# Mutating a minibinder against an aldolase/citrate lyase family protein

The target is an aldolase/citrate lyase family protein from *Kitasatospora purpeofusca*, possibly just one domain of it.

Target sequence: MRPARFAHEPAATGPGPRSGAGPGTRDSRPGAPTQVWALVESPRAILSPPGIVRTPGLAGVLFGAADYAVAAGCRITSRAMWYPRCQIVTAAAAAGIPAVDTPYFRLDDPDGLRQEALEAVELGFSGKVAVHPRQLPVIARAFTPGPGELEAARTVLAA

Its site combines an exposed strand edge around Lys128 with a helical stretch from Pro133 to Phe143. Nothing here is measured in a lab: structures and outcomes are all computed.

The starting 90-residue binder: MKLEIILSDDVLSTILVYSKKNNLVINLTKDGTYIVYEYDPDGDVTVYEFDDDELVDFLEDFEKDFLDDDDDDDDDFILYGVFNPEFLRR

Backbone model:
């Protein structure tokens, strides 16, 4: 039913990232492979990430902090989300697939957004979902390679 | 519909915008500007170059056109994802 399939709890995945666009998947025709993303948004999923990330053909993993926080009974803060974010990034790295960070829900707080986006880069997320256009320049600048990363990439390409 | 993601050494990060109408690939470049590739459903491409404020204004207008369309389907959506370009090369 959704174009991008989430191989975990289906809970609040309504417009789920990647389903059309999230959901977007790729869908497809019979013959074209569909990219499947795992949406990790519950404490049960966080405690068992290897089962989710071992699904063959997974394109990536997305963290859903809002539903996670509801199920865990916690607030959506940097401190409270640090543990699930670390688990997701580690599990994704072990499976060789990208991890994408949850949206930042406080629209009038660009400093907090920048901080969370920089933390996502530091933890090893490959991307972050935004919920409003005003967030995009902040996130995009946070997800740029650092000077050393840019230099290392240039050296590899030149070789 | 598939997006053509255009990457080069000058791209620092990429924003993908999915919607039920047009999709966007937006590259932040080393010059601090955004090159926007807008794909219509037929695959035709319109290209723009924006700074931060122009990009936000463009996307807010993009959202308004989408939301004001009066489409009654519950499939209306816009999704924004920002990515390290190395992930997109996979």
């Amino acid at each position: 039913m959704r174009p991008a399939r989430f191989a975990h709890e289906p809970a609040a995945t309504g417009p789920g990232p990647r389903s059309g666009a999230g959901p977007g998947t790729r869908d497809s025709r019979p013959g074209a492979p569909t990219q499947v993303w795992a949406l990790v948004e519950s404490p049960r999923a966080i405690l068992s990430p290897p089962g989710i990330v071992r699904t063959p053909g997974l394109a990536g993993v997305l963290f859903g902090a809002a539903d996670y926080a509801v199920a865990a009974g916690c607030r959506i803060t940097s401190r409270a989300m640090w543990y699930p974010r670390c688990q997701i990034v580690t599990a994704a790295a072990a499976a060789g697939i990208p991890a994408v960070d949850t949206p930042y829900f406080r629209l009038d707080d660009p400093d907090g957004l920048r901080q969370e986006a920089l933390e996502a880069v530091e933890l090893g997320f490959s991307g972050k979902v935004a919920v409003h256009p005003r967030q995009l320049p902040v996130i995009a600048r946070a997800f740029t390679p650092g000077p050393g990363e840019l230099e290392a990439a240039r050296t590899v390409l030149a070789a | 519909m598939k997006l053509e993601i255009i990457l080069s050494d000058d791209v620092l990060s990429t924003i993908l915008v999915y919607s039920k109408k047009n999709n966007l690939v937006i590259n932040l470049t080393k010059d601090g500007t955004y090159i926007v590739y807008e794909y219509d459903p037929d695959g035709d491409v319109t290209v723009y170059e924006f700074d931060d404020d122009e990009l936000v204004d463009f996307l807010e207008d993009f959202e308004k056109d989408f939301l004001d369309d009066d489409d009654d389907d519950d499939d209306d959506f816009i999704l924004y994802g920002v990515f390290n370009p190395e992930f997109l090369r996979r």

Every mutation is in the binder, and each mutant is built on and compared with the incumbent, the best design so far.

## Binder loops and the Arg141 flank

Is Leu3→Met/Asn23→Asp/Leu88→Phe good or bad for binding? Good, by prediction, and this mutant becomes the incumbent. Neither the two loop positions nor strand position 23 touches the target steadily, before or after. The pose shifts, but the contacts do not explain the gain.

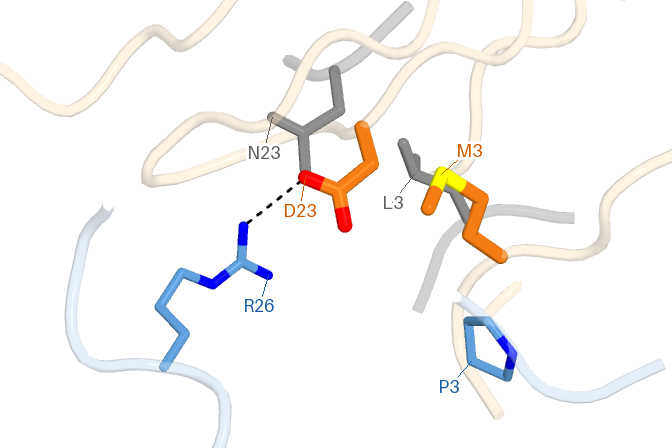
Leu3→Met and Asn23→Asp with target Pro3 and Arg26; in close-ups, old side chains are gray, new ones orange and target residues blue. In every panel, a dashed line is a polar contact in that particular model; the text follows the consensus of the predictions, so the two can differ.

Lys2→Met/Phe88→Leu: keep or toss? Either, as predicted binding barely changes; the incumbent stays. Loop position 2 remains out of contact, while Leu88 gains a touch on target Met1, away from the main site.

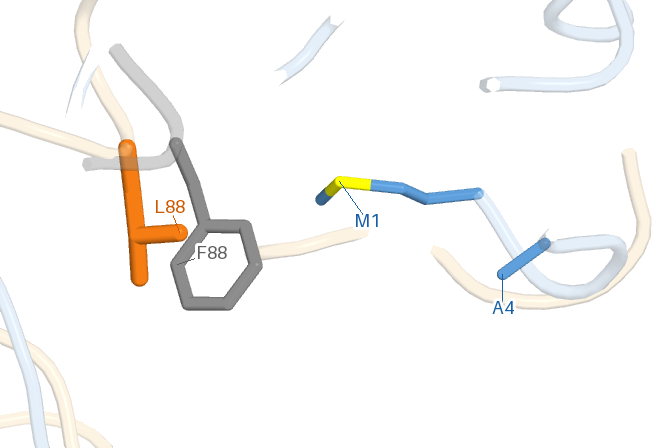
Phe88→Leu with target Met1 and Ala4.

How does Gly32→Gln affect affinity? There is no discernible predicted effect, so it is not kept. In the third strand, glycine only grazes target Arg141, whereas glutamine hydrogen-bonds to it. Binder Tyr34 loses its own bond to that arginine, so one may simply replace the other.

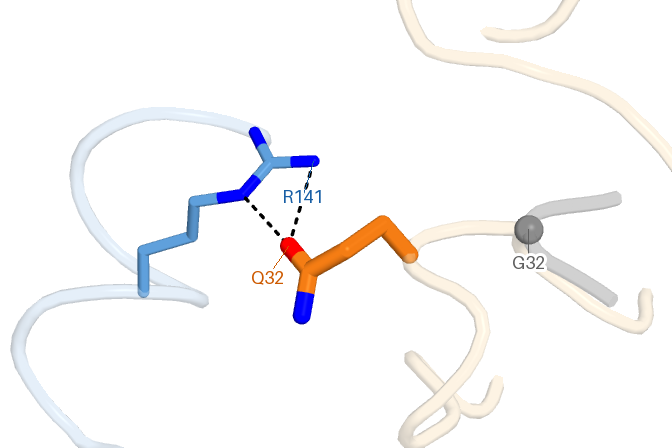
Gly32→Gln with target Arg141.

Does Leu12→Glu/Asn84→Pro help or hurt? It hurts predicted binding and is discarded. Glutamate rests on target Thr144 from the first strand, as leucine does. Loop residue Asn84, however, makes a backbone hydrogen bond with target Ser126, which proline merely brushes. Proline lacks a backbone NH and restricts the chain, making it the likelier culprit.

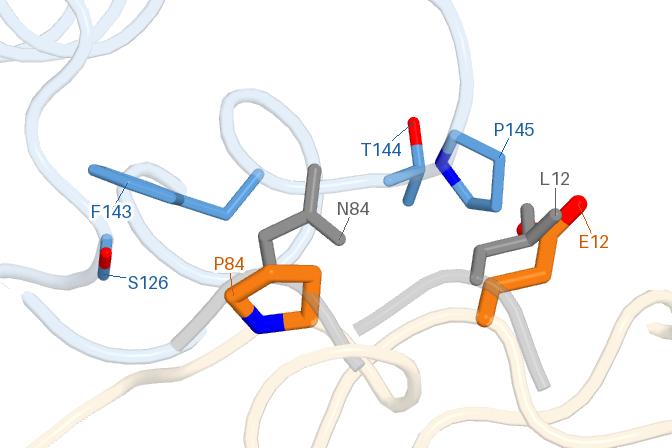
Leu12→Glu and Asn84→Pro with target Ser126, Phe143, Thr144 and Pro145.

Is binding up, down or flat after Phe77→Gln? Flat, as modelled, and the incumbent stands. Neither side chain at this loop position holds a steady contact, which may be why a polar amide serves as well as a ring.

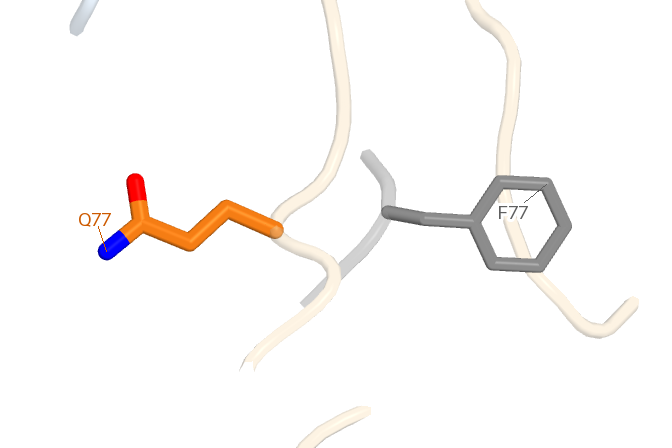
Phe77→Gln, with the old binder overlaid on the new pose and no target residue near enough to draw.

## Binder strands facing the target helix

Is Leu12→Val/Tyr18→Phe/Tyr34→Glu good or bad? Very bad for predicted binding, and it is dropped. In the incumbent, Leu12 contacts target Thr144, Tyr18 skims target Phe6, and Tyr34, in the third strand, lies on target Pro137 and hydrogen-bonds to Arg141. The mutant has no reliable pose, so its contacts cannot assign blame.

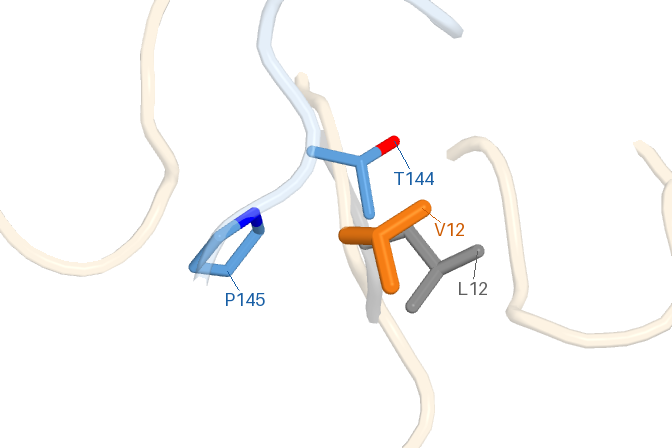
Leu12→Val with target Thr144 and Pro145, the mutant overlaid on the earlier design's pose.

Would you keep or toss Tyr34→Ala/Pro85→Trp? Toss; predicted binding worsens sharply, again without a trustworthy pose. Alanine removes the ring beside target Pro137, and tryptophan adds bulk to the loop where Pro85 meets target Pro145. Either could be responsible.

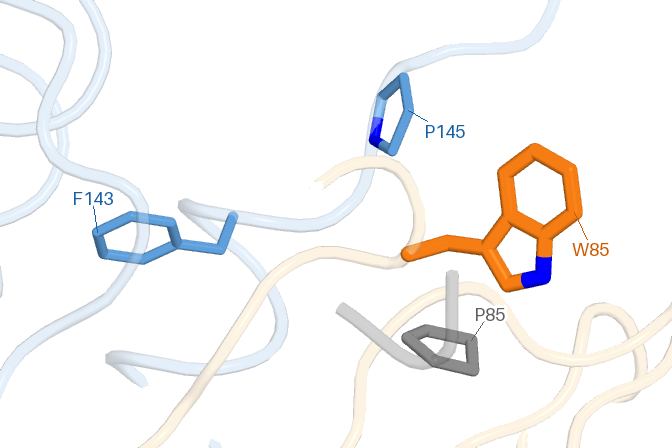
Pro85→Trp with target Phe143 and Pro145.

What does Tyr18→Lys/Tyr34→Leu/Tyr80→Phe do to affinity? Predicted affinity falls steeply, and the incumbent remains. Phe80 preserves tyrosine's backbone bond to target Ala130 and its packing on Ala130, Pro133 and Leu136. Lys18 and Leu34 make no steady contact. Replacing Tyr34 is common to these three large losses, which suggests its ring supports the interface or the binder's fold, though it is never changed alone.

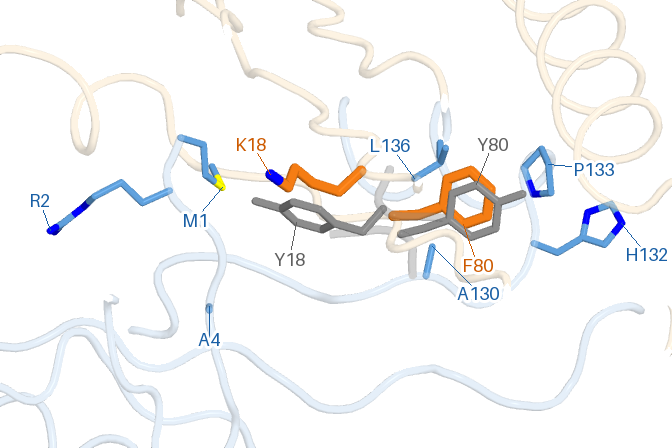
Tyr80→Phe and Tyr18→Lys with target residues including Ala130, His132, Pro133 and Leu136.

Does Leu12→Glu/Phe77→Tyr help or hurt? Neither, in the prediction, so it is not carried forward. Glu12 retains the contact with target Thr144, and position 77 stays clear of the target. That tolerance of glutamate strengthens the case against Asn84→Pro in the earlier pair.

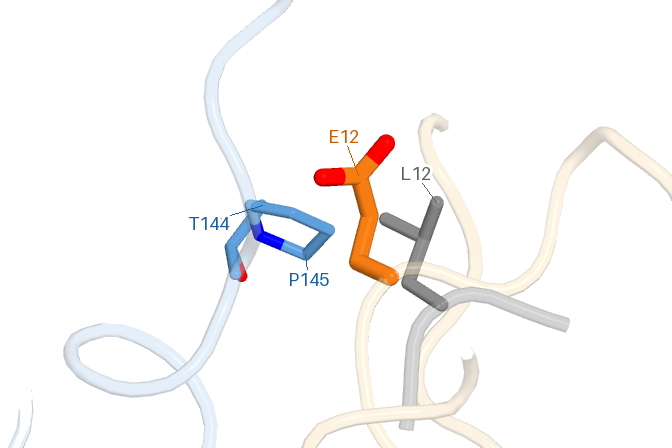
Leu12→Glu with target Thr144 and Pro145.

Up, down or flat after Leu12→Lys/Asp23→Glu/Glu63→Arg? Predicted binding is flat, leaving the incumbent in place. Lys12 still meets target Thr144, position 23 touches nothing steadily, and Arg63 in the binder's helix lies against target Pro133 as glutamate does. Both contacts probably use the side chains' hydrocarbon portions, making charge secondary.

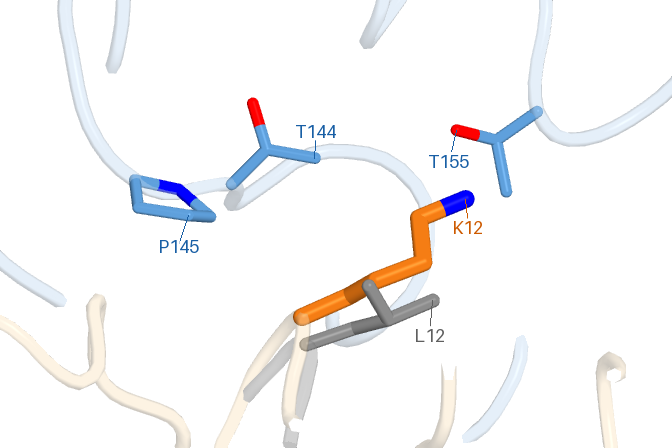
Leu12→Lys with target Thr144, Pro145 and Thr155.

## The Ala140 patch and the outer positions

Is Ser13→Val/Phe87→Leu good or bad? Good for predicted binding, and it becomes the incumbent. In the first strand, Ser13 touches target Ala140 and hydrogen-bonds to its backbone; valine gives up that bond but nestles against Ala140, Phe143 and Thr144. A strand-favoring, nonpolar side chain plausibly suits this patch. In the loop, Leu87 keeps phenylalanine's contact with target Pro98 and trades Trp37 for Ser126. Neither mutation is tested alone. Binder Tyr34 also loses its bond to target Arg141, so that bond seems dispensable.

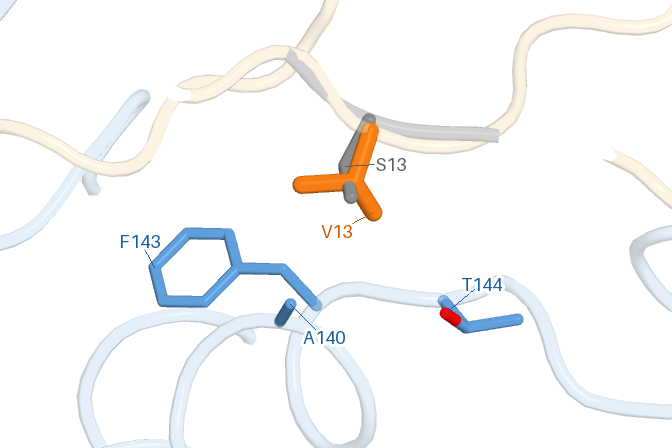
Ser13→Val with target Ala140, Phe143 and Thr144, the old binder overlaid on the new pose.

Keep or toss Val47→Thr/Glu54→Ile? Either; computed binding is about the same, and the incumbent stays. Strand position 47 and helix position 54 lack steady target contacts with old or new side chains.

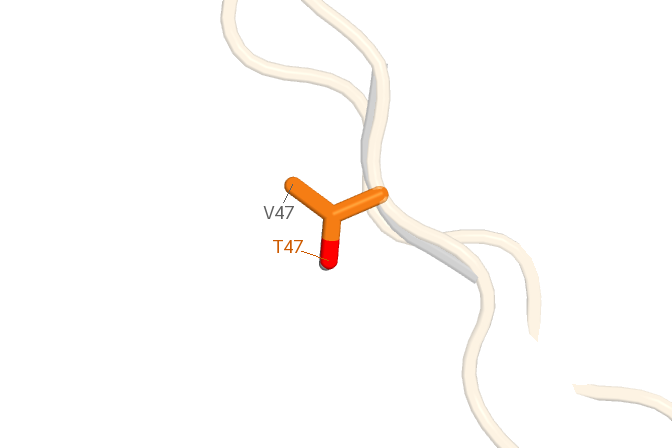
Val47→Thr, with the old binder overlaid on the new pose and no target residue near enough to draw.

What is the effect of Lys2→Ser/Asp23→Asn/Leu87→Ala on affinity? No clear change is predicted, so it is set aside. Positions 2 and 23 remain off the interface. Alanine gives up leucine's packing on target Pro98 and only grazes Ser126. That this costs so little hints that Val13 matters more in the earlier gain.

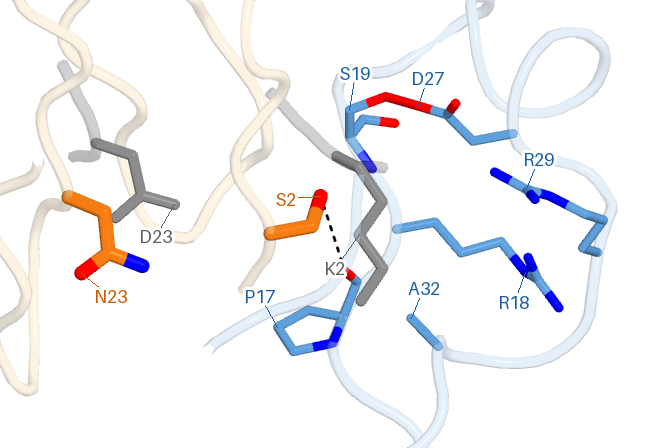
Lys2→Ser and Asp23→Asn with target Pro17, Arg18, Ser19, Asp27, Arg29 and Ala32.

Does Met3→Glu/Leu28→Phe/Leu59→Lys help or hurt? It hurts predicted binding badly, yields no dependable pose and is rejected. Met3 has no steady contact, but Leu28 in the second strand sits against target Ala140 and Arg141, and Leu59 in the helix covers target Pro133. A bulkier ring could crowd the first spot, and lysine could bury a charge at the second; the effects cannot be separated.

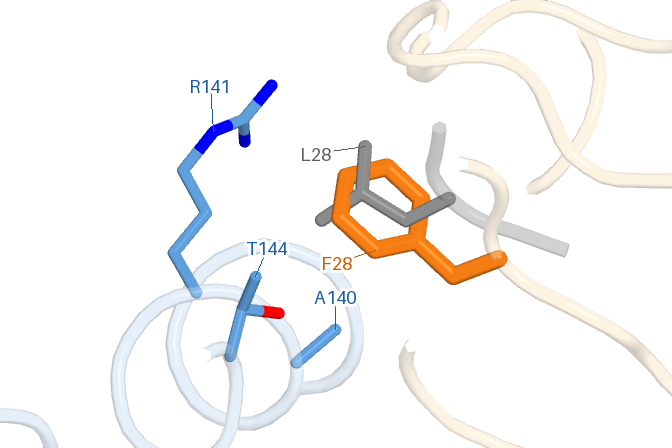
Leu28→Phe with target Ala140, Arg141 and Thr144.

Is binding up, down or flat after Leu24→Phe? Up, by prediction, making this the incumbent. Neither residue at this second-strand position steadily touches the target. The pose shifts, however, and binder Tyr80 gains contacts with target Val131 and His132. The effect is probably indirect, perhaps through packing within the binder.

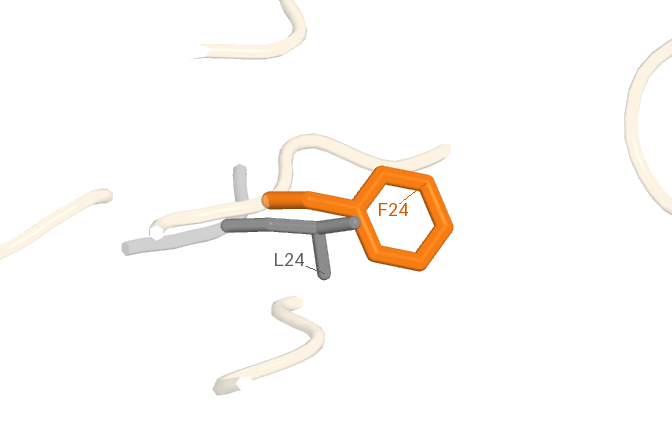
Leu24→Phe, with no target residue near enough to draw.

## What this target wants

The best design carries Leu3→Met/Ser13→Val/Asn23→Asp/Leu24→Phe/Phe87→Leu/Leu88→Phe. It has a confidently modelled interface and is predicted to bind far better than the start.

Final sequence: MKMEIILSDDVLVTILVYSKKNDFVINLTKDGTYIVYEYDPDGDVTVYEFDDDELVDFLEDFEKDFLDDDDDDDDDFILYGVFNPELFRR

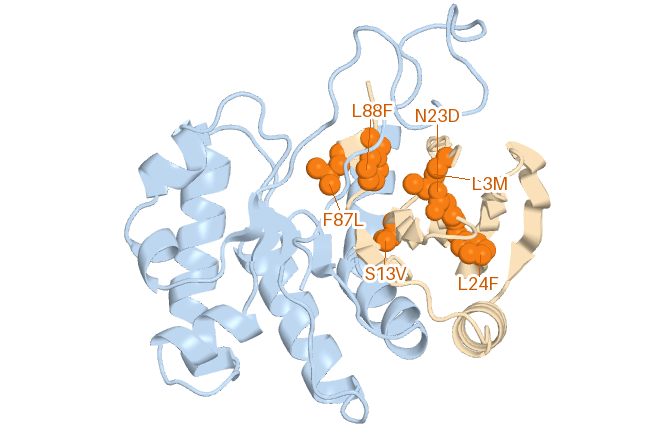
The final complex, with the target pale blue, the binder pale orange and side chains that differ from the start as orange spheres.

The predictions favor backbone pairing along the target's strand edge: binder Tyr80, Val82 and Asn84 bond to target Ala130, Lys128 and Ser126, respectively. Proline at 84 looks best avoided.

They also favor nonpolar cover for the target helix, with binder Val13 and Leu28 around target Ala140, and binder Val56, Leu59 and Tyr80 around target Pro133. Binder Asp52 and Glu60 form salt bridges with target Arg141 and Arg134, so acids look suitable there, although neither is varied.

Binder positions 12, 63, 77 and 87 appear tolerant, while Phe24 is favored despite lying off the interface. Replacing Tyr34, enlarging Leu28 or putting a charge at 59 accompanies large predicted losses, always alongside other mutations, so the cautious choice is to leave them alone.